# Substitutions in a minibinder against a DUF551 domain-containing protein

The starting design is an 88-residue minibinder that lays its third helix across strands of the target, a DUF551 domain-containing protein from Enterobacterales. Its short N-terminal strand pairs with a strand near the target's C-terminus. All structures and binding outcomes described here are computed, not measured.

Target sequence: MEWIKCSERMPEDRSGVLLWDADLEEVISGHYSHKTQLFYHHGHLIENEITHWCMPPQPEFFKLVVASN

Starting design: QQYFNPYNMSIEDLEELAEVLKEIIRTSKSKRLRSQASKALQTVDDYRQALENGVFDEEDDEGLSLMKKEFQVWIAYGLWQISEALAQ

The two are predicted to dock like this:
């Protein structure tokens, strides 16, 4: 997964992405609105500083192999 | 082997994923892996309940469609982290 600096490039409008919340030092899911130029999660404005974003993992990364019991 | 596609899971798929995550929490000796599975399980349960309650049935609501995608993205990230940890 490749993290992109918001200072270099913003995500596509209202596309589901991973966000780095620099104030909490946490990853969250959310989207960016080109209209408002703000980040949102579950309909709520993210007021903390988002400094990086990342495309979510593609489906083929979701092979969760469970060992047989 | 089980395959989970977080972008296309029924309620039954989510229940199955929850059971896998619970087994990881119960049996793993890695605190990191148990923590990652516990966080993913919380999101899986929240998403399942929202689907059961019909929260996302209104497909024309852009806000609800984005919320659904944000749940799927978060589950995808959690599964990716677990898969990476299991591969070590």

Along helix 3, binder Glu62 and Leu66 meet target Arg14, while Met67, Glu70 and Phe71 gather around target His42. Binder Val73, Trp74, Tyr77 and Trp80 cover a largely nonpolar surface that includes target Met1, Leu18 and Val27. In the paired strands, binder Gln2 and Phe4 form backbone hydrogen bonds with target Leu64 and Phe62, respectively.

Each round alters the parent sequence, meaning the best design up to that point. Substitutions always refer to the binder.

## Round 1: G63D/S83D

Both positions lie in helix 3, where Gly63 has no persistent target contact and Ser83 only grazes target Phe61, Lys63 and Leu64. Versus the parent sequence, the G63D/S83D variant is predicted to be the stronger binder.

Asp63 forms a salt bridge with target Arg14, replacing the one from binder Glu62, while Asp83 remains peripheral. The new charge pairing may help, as may removing a flexible glycine from a helix, but neither substitution is tested alone. Both are carried forward.

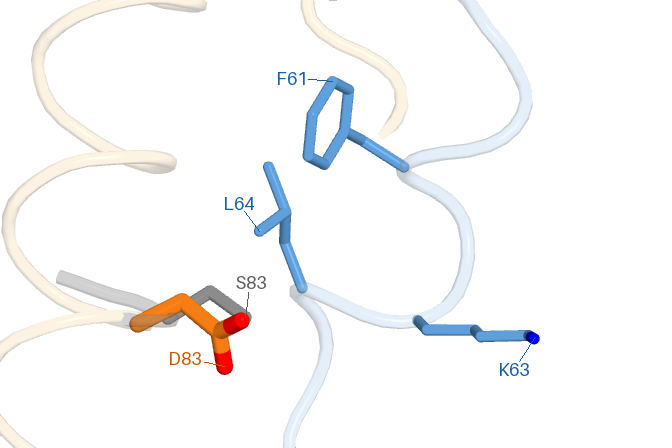
S83D beside target Phe61, Lys63 and Leu64, with the old side chain in gray, the new one in orange and target residues in blue. Throughout, dashed lines are the polar contacts of just the one model drawn; the text follows the consensus of the predictions, so the two can differ.

## Round 2: E70Y/W80Y

Binder Glu70 hydrogen-bonds to target His31 and the backbone of His42, and through its own backbone to target Ser29. Binder Trp80 rests on target Met1, Pro57 and Phe61. The E70Y/W80Y variant shows a large loss of predicted affinity.

No reliable bound arrangement emerges. Tyrosine lacks both glutamate's charge and tryptophan's breadth, so either change could be responsible. The parent sequence is retained.

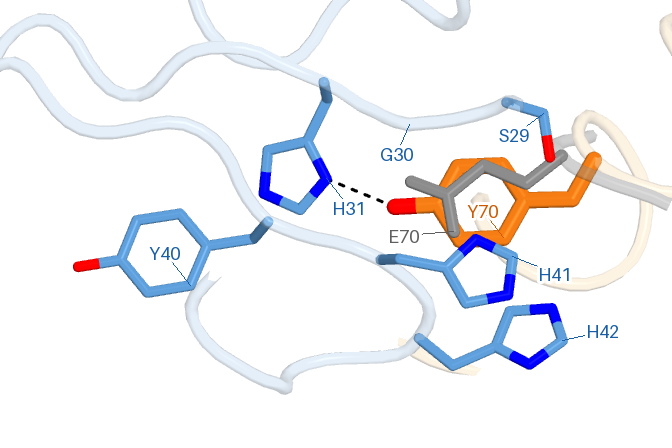
E70Y with target Ser29, Gly30, His31, Tyr40, His41 and His42.

## Round 3: E70Q

This substitution turns the Glu70 carboxylate, which lies against target Gly30 and His42, into an amide of similar size. The E70Q variant is expected to bind far less avidly than the parent sequence.

The binder cannot be placed with confidence, and the variant is set aside. Glutamine removes the charge and exchanges a hydrogen-bond acceptor for a donor, which suggests that this site depends on carboxylate chemistry as well as shape.

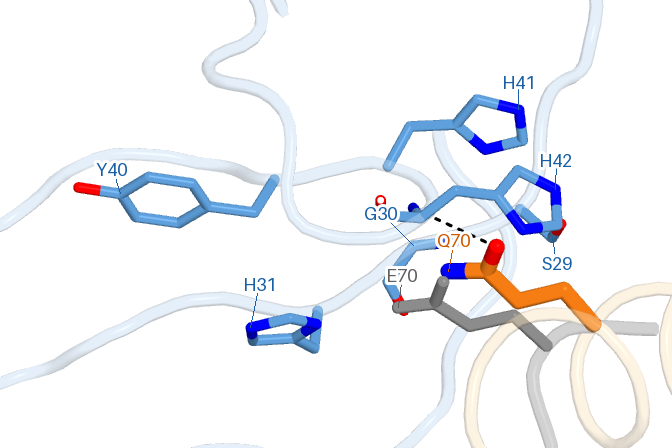
E70Q amid target Ser29, Gly30, His31, Tyr40, His41 and His42.

## Round 4: E70H/V73W

Histidine replaces the hydrogen-bonding Glu70, and tryptophan replaces Val73, which nestles among target Gly16, Val17, Leu18, Ser29 and Pro56. Modelling of E70H/V73W indicates severely impaired binding.

There is no dependable complex to inspect. Histidine cannot reproduce a carboxylate, and tryptophan may overfill the space around valine, although losing Glu70 could suffice to explain the result. Neither substitution is kept.

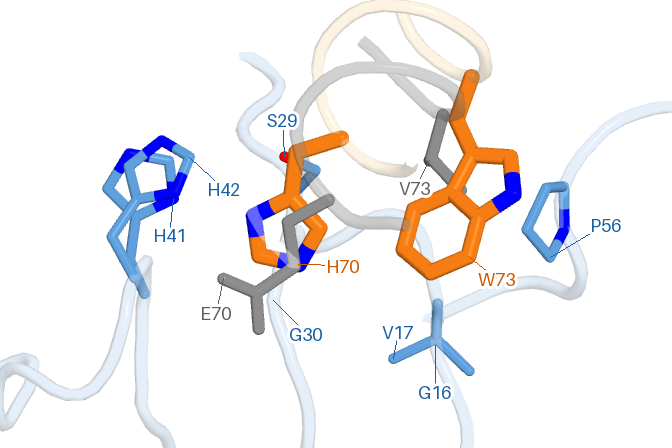
E70H and V73W with target Gly16, Val17, Ser29, Gly30, His41, His42 and Pro56.

## Round 5: E62M

In the parent sequence, Glu62 of helix 3 makes only glancing contact with target Arg14. E62M is predicted to render the binder less potent at binding the target.

Met62 is similarly marginal, but the salt bridge between binder Asp63 and target Arg14 disappears. Glu62 may therefore act indirectly, contributing to an acidic patch that holds the arginine in place. The glutamate stays.

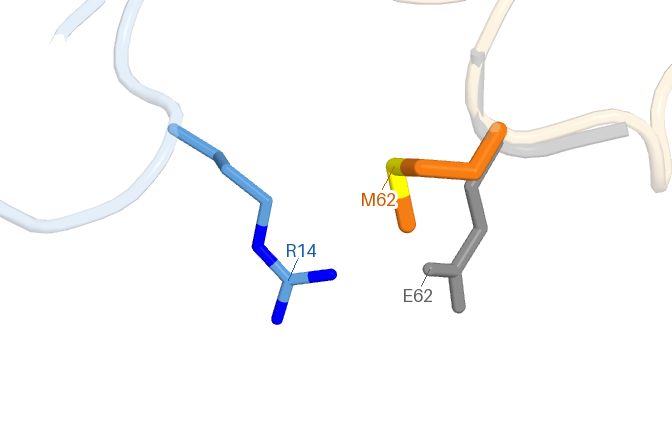
E62M next to target Arg14.

## Round 6: Y3H/E70G

Tyr3, in the binder's strand, brushes target Phe62, while Glu70 bonds to target Ser29, His31 and His42. Versus the parent sequence, the Y3H/E70G variant is predicted to be much the weaker binder.

Its position on the target is uncertain. Glycine removes the carboxylate and tends to destabilize helices, which plausibly accounts for the loss, though the effect of His3 cannot be separated. The parent sequence stands.

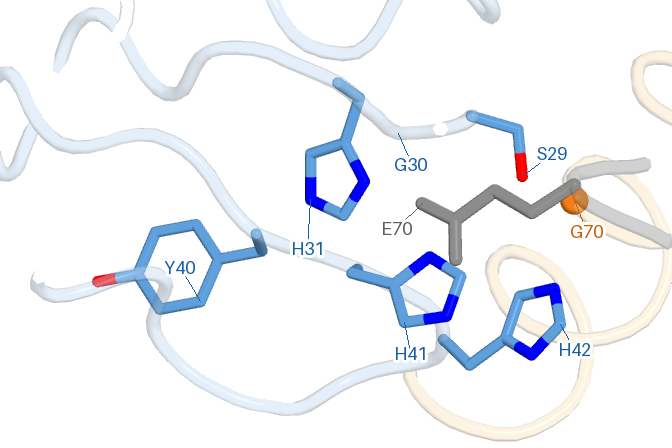
E70G with target Ser29, Gly30, His31, Tyr40, His41 and His42.

## Round 7: N5M/S65Q

Neither Asn5, in the loop after the binder's strand, nor Ser65, in helix 3, has a consistent partner on the target. The N5M/S65Q variant shows a gain in predicted affinity.

Met5 now lies against target Phe61, whereas Gln65 still has no lasting contact. Binder Glu70 also gains a hydrogen bond to the backbone of target His31, and binder Trp74 gains packing with target Leu18 and Ser29. Methionine's flexible, nonpolar chain suits an aromatic neighbour, but glutamine also favors a helix more than serine does, so either could contribute. Both are carried forward.

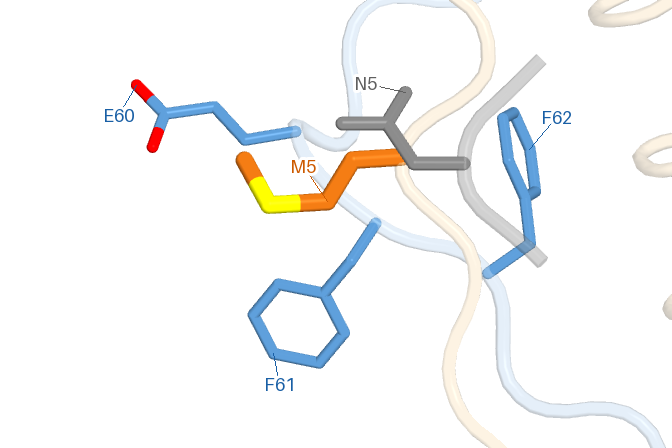
N5M beside target Glu60, Phe61 and Phe62.

## Round 8: W74F

Trp74, in helix 3, spreads over target Leu18, Val27, Ile28 and Ser29. The W74F variant is expected to bind more avidly than the parent sequence.

Phe74 keeps only the contact with target Ile28. Binder Val73 gains contact with target Val17, while binder Glu70 loses its bond to the target His31 backbone. The smaller ring may let the helix seat more comfortably, but the contacts do not clearly explain the gain. W74F joins the parent sequence.

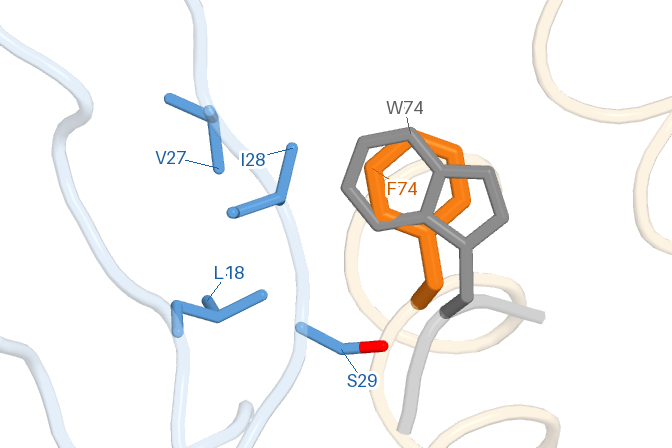
W74F with target Leu18, Val27, Ile28 and Ser29.

## Round 9: Y77A/L79F

Further along helix 3, Tyr77 covers target Met1, Leu18 and Val27, and Leu79 meets target Phe62. Modelling of Y77A/L79F indicates greatly impaired binding.

Ala77 reaches only target Leu18, while Phe79 touches target Phe62 and Leu64. The strand pairing also slips, with binder Tyr3 replacing Gln2 as the backbone partner of target Leu64. Uncovering the nonpolar patch is a plausible cause, but the bulkier Phe79 may also disturb the strands. Neither change is kept.

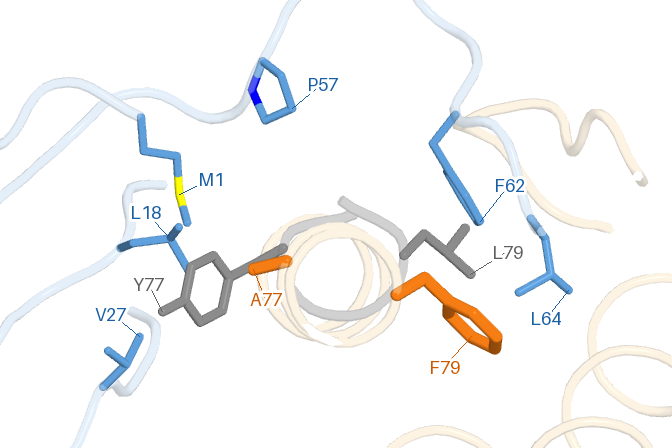
Y77A and L79F with target Met1, Leu18, Val27, Pro57, Phe62 and Leu64.

## Round 10: P6S

Pro6, in the loop following the binder's strand, leans on target Phe62. P6S is predicted to leave the binder neither appreciably more nor less potent at binding.

Ser6 only skims target Pro59, and binder Gln1 and Tyr3 lose contacts with target Lys63. New packing of binder Tyr7 against target Pro59, and of binder Val20 against target Leu64, may compensate. The parent sequence keeps Pro6.

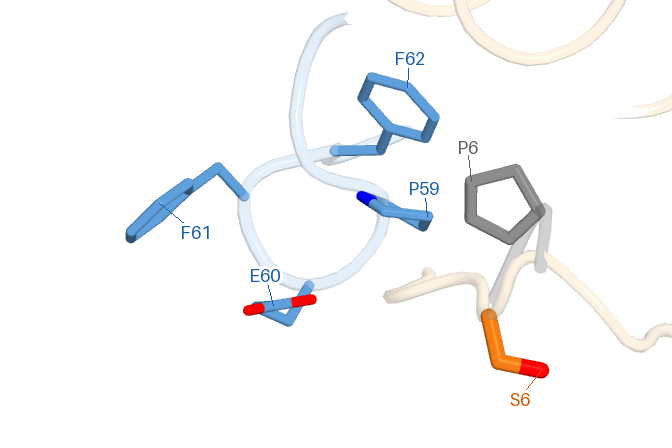
P6S near target Pro59, Glu60, Phe61 and Phe62.

## Round 11: Q2I/D83S

Binder Gln2 pairs with the backbone of target Leu64 and touches target Val66, while binder Asp83 now rests against target Phe62. Versus the parent sequence, the Q2I/D83S variant is predicted to be about as good a binder.

Ile2 makes only faint contact with target Leu64 and Val66, as does Ser83 with target Lys63. Unless the two effects cancel, neither original side chain appears essential. The variant is not adopted.

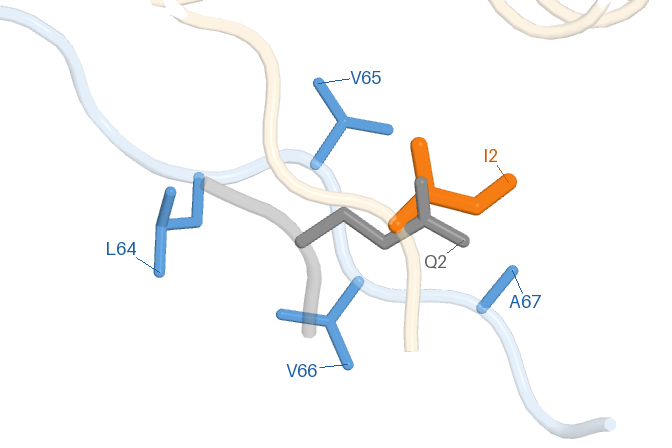
Q2I alongside target Leu64, Val65, Val66 and Ala67.

## Round 12: F71Y/D83K

In helix 3, Phe71 contacts target His42 and Asp83 contacts target Phe62. The F71Y/D83K variant shows approximate parity in predicted affinity.

Both contacts persist, and Lys83 adds a salt bridge with target Glu60. Such bridges often yield little at an interface edge, where water competes for the charges, which may explain why even a charge reversal is tolerated. The parent sequence is unchanged.

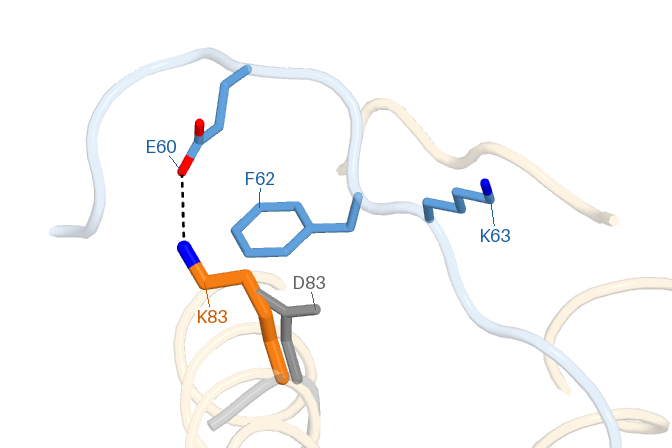
D83K with target Glu60, Phe62 and Lys63.

## Round 13: Y3E/E62Y

Binder Tyr3 now lies against target Phe61 and Lys63, while binder Glu62 just reaches target Arg14. The Y3E/E62Y variant is expected to bind less avidly than the parent sequence.

The binder shifts, with Tyr62 against target Arg14 and Glu3 grazing target Gln58. Binder Gln2 and Phe4 lose their backbone bonds to the target, and new contacts from binder Met9 and Leu17 to target Phe62 apparently fail to compensate. Losing either the strand's aromatic ring or the acid at position 62, as in round 5, could contribute. Neither substitution is kept.

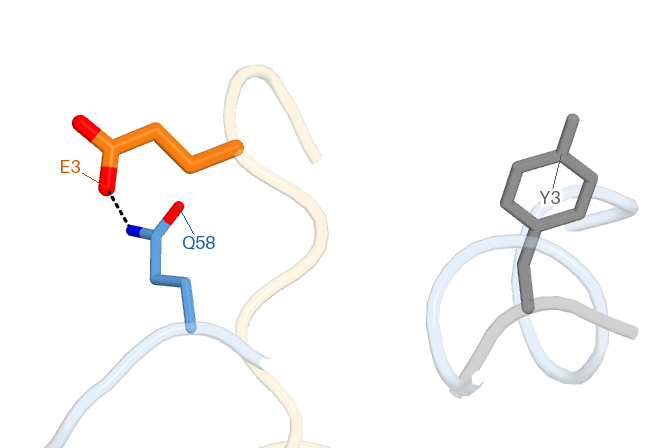
Y3E near target Gln58, with the old binder laid onto the new pose.

## Round 14: P6N/E70I

Asparagine replaces Pro6, which contacts target Phe62, and isoleucine replaces Glu70, which bonds to target Ser29, His31 and His42. Modelling of P6N/E70I indicates sharply impaired binding.

No trustworthy placement is obtained. Isoleucine's side chain cannot form hydrogen bonds, and the single substitutions in rounds 3 and 10 make position 70 the likelier cause, although Asn6 is not tested alone. The parent sequence is retained.

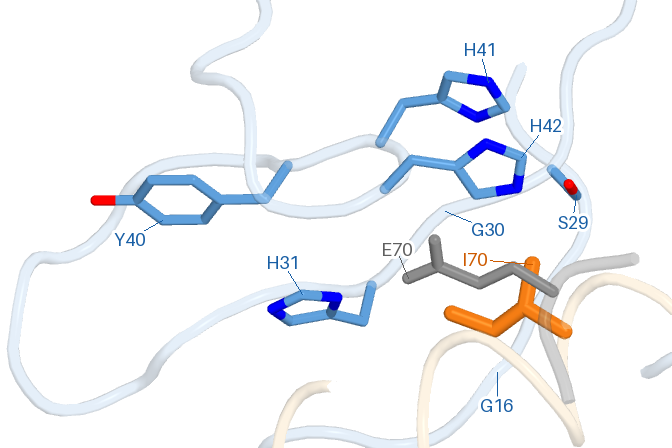
E70I laid onto the earlier design's pose, with target Gly16, Ser29, Gly30, His31, Tyr40, His41 and His42.

## Round 15: K69Q

Lys69, in helix 3, lightly touches target Gly16. K69Q is predicted to leave binding potency essentially unchanged.

Gln69 settles against target Gly16 and hydrogen-bonds to its backbone. That bond may merely replace one made to water, leaving little net benefit. Lys69 stays.

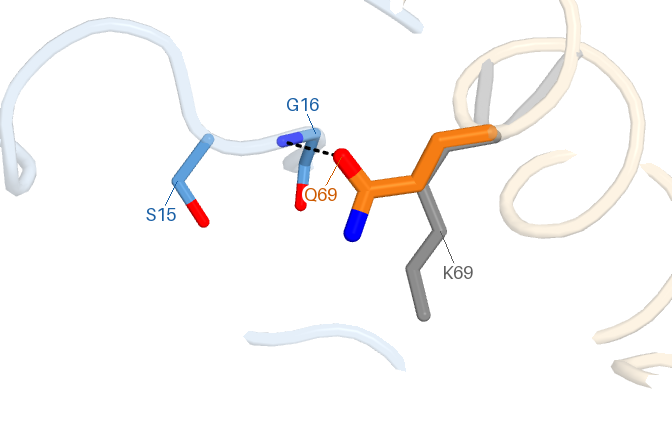
K69Q beside target Ser15 and Gly16.

## Round 16: F71Y

This substitution adds a hydroxyl to the Phe71 ring, which sits against target His42. Versus the parent sequence, the F71Y variant is predicted to bind about equally well.

Tyr71 preserves the contact, as in round 12, suggesting that the ring supplies the packing and the hydroxyl adds little. Phe71 is retained.

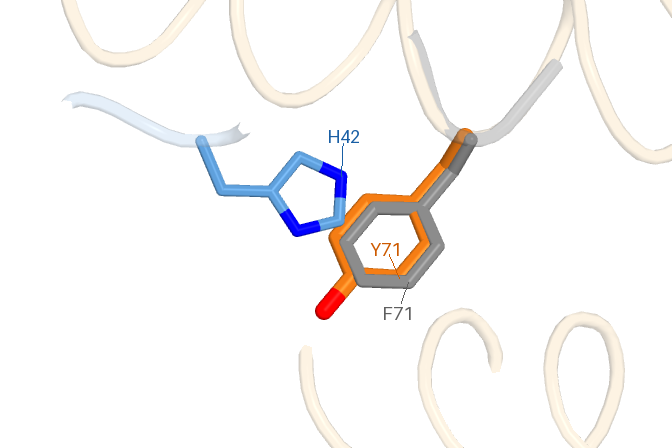
F71Y next to target His42.

## Round 17: Q1I/E23D

The binder's N-terminal Gln1 lies against target Lys63 and hydrogen-bonds to it, while Glu23 in helix 1 touches target Ala67. The Q1I/E23D variant shows no clear change in predicted affinity.

Ile1 keeps the packing without the hydrogen bond, and the shorter Asp23 has no regular contact. These peripheral interactions seem to contribute little. The variant is not carried forward.

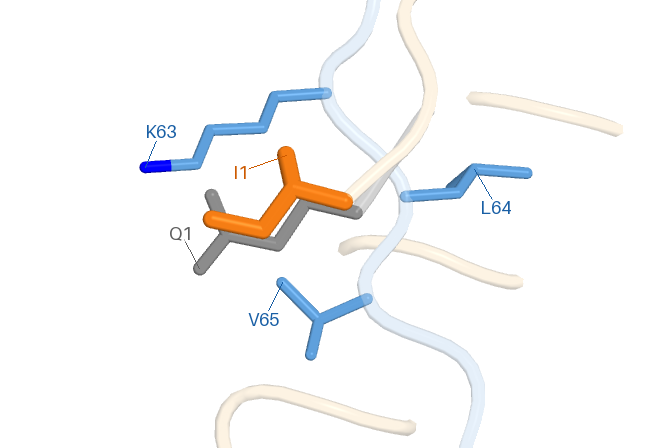
Q1I with target Lys63, Leu64 and Val65.

## Final design and the target's preferences

The best design is the round 8 variant, which differs from the start by N5M/G63D/S65Q/W74F/S83D. It is predicted to bind far better than the starting design, and its interface is modelled with confidence.

Final design: QQYFMPYNMSIEDLEELAEVLKEIIRTSKSKRLRSQASKALQTVDDYRQALENGVFDEEDDEDLQLMKKEFQVFIAYGLWQIDEALAQ

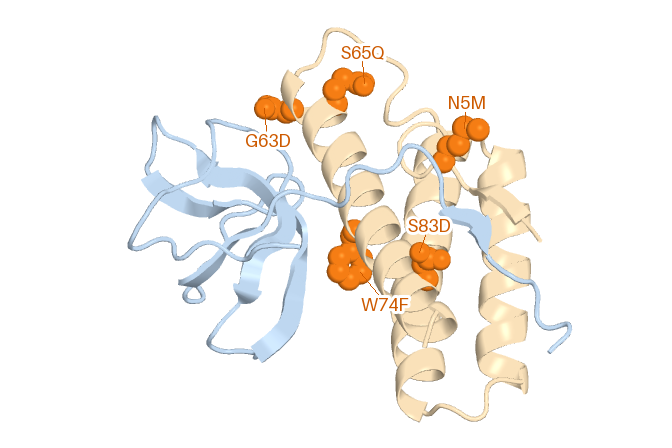
The whole final complex, with the target in pale blue, the binder in pale orange and side chains that differ from the start as orange spheres.

Above all, the predictions favor glutamate at binder position 70, facing target His31 and His42. Every variant lacking it fares far worse, even the one with glutamine alone. The rest of helix 3 supplies mostly nonpolar packing: compact Val73, phenylalanine in preference to tryptophan at 74, either phenylalanine or tyrosine at 71, and aromatic Tyr77 and Trp80 around target Met1. Evidence for positions 73, 77 and 80 is less direct, since each changes only alongside another.

On either side of this core, the predictions favor acidic residues at binder positions 62 and 63 near target Arg14, and an N-terminal strand paired with target Phe62 and Leu64. Binder Tyr3 and Met5 add packing against target Phe61, although they, like Asp63, are assessed only in paired substitutions. Binder positions 1, 2, 6, 23, 69 and 83 appear tolerant, and extra polar contacts at 69 or 83 bring no evident benefit. The changes to avoid are those that remove the Glu70 carboxylate, weaken the acidic patch, uncover the surface beneath Tyr77 or disrupt the strand pairing as a whole.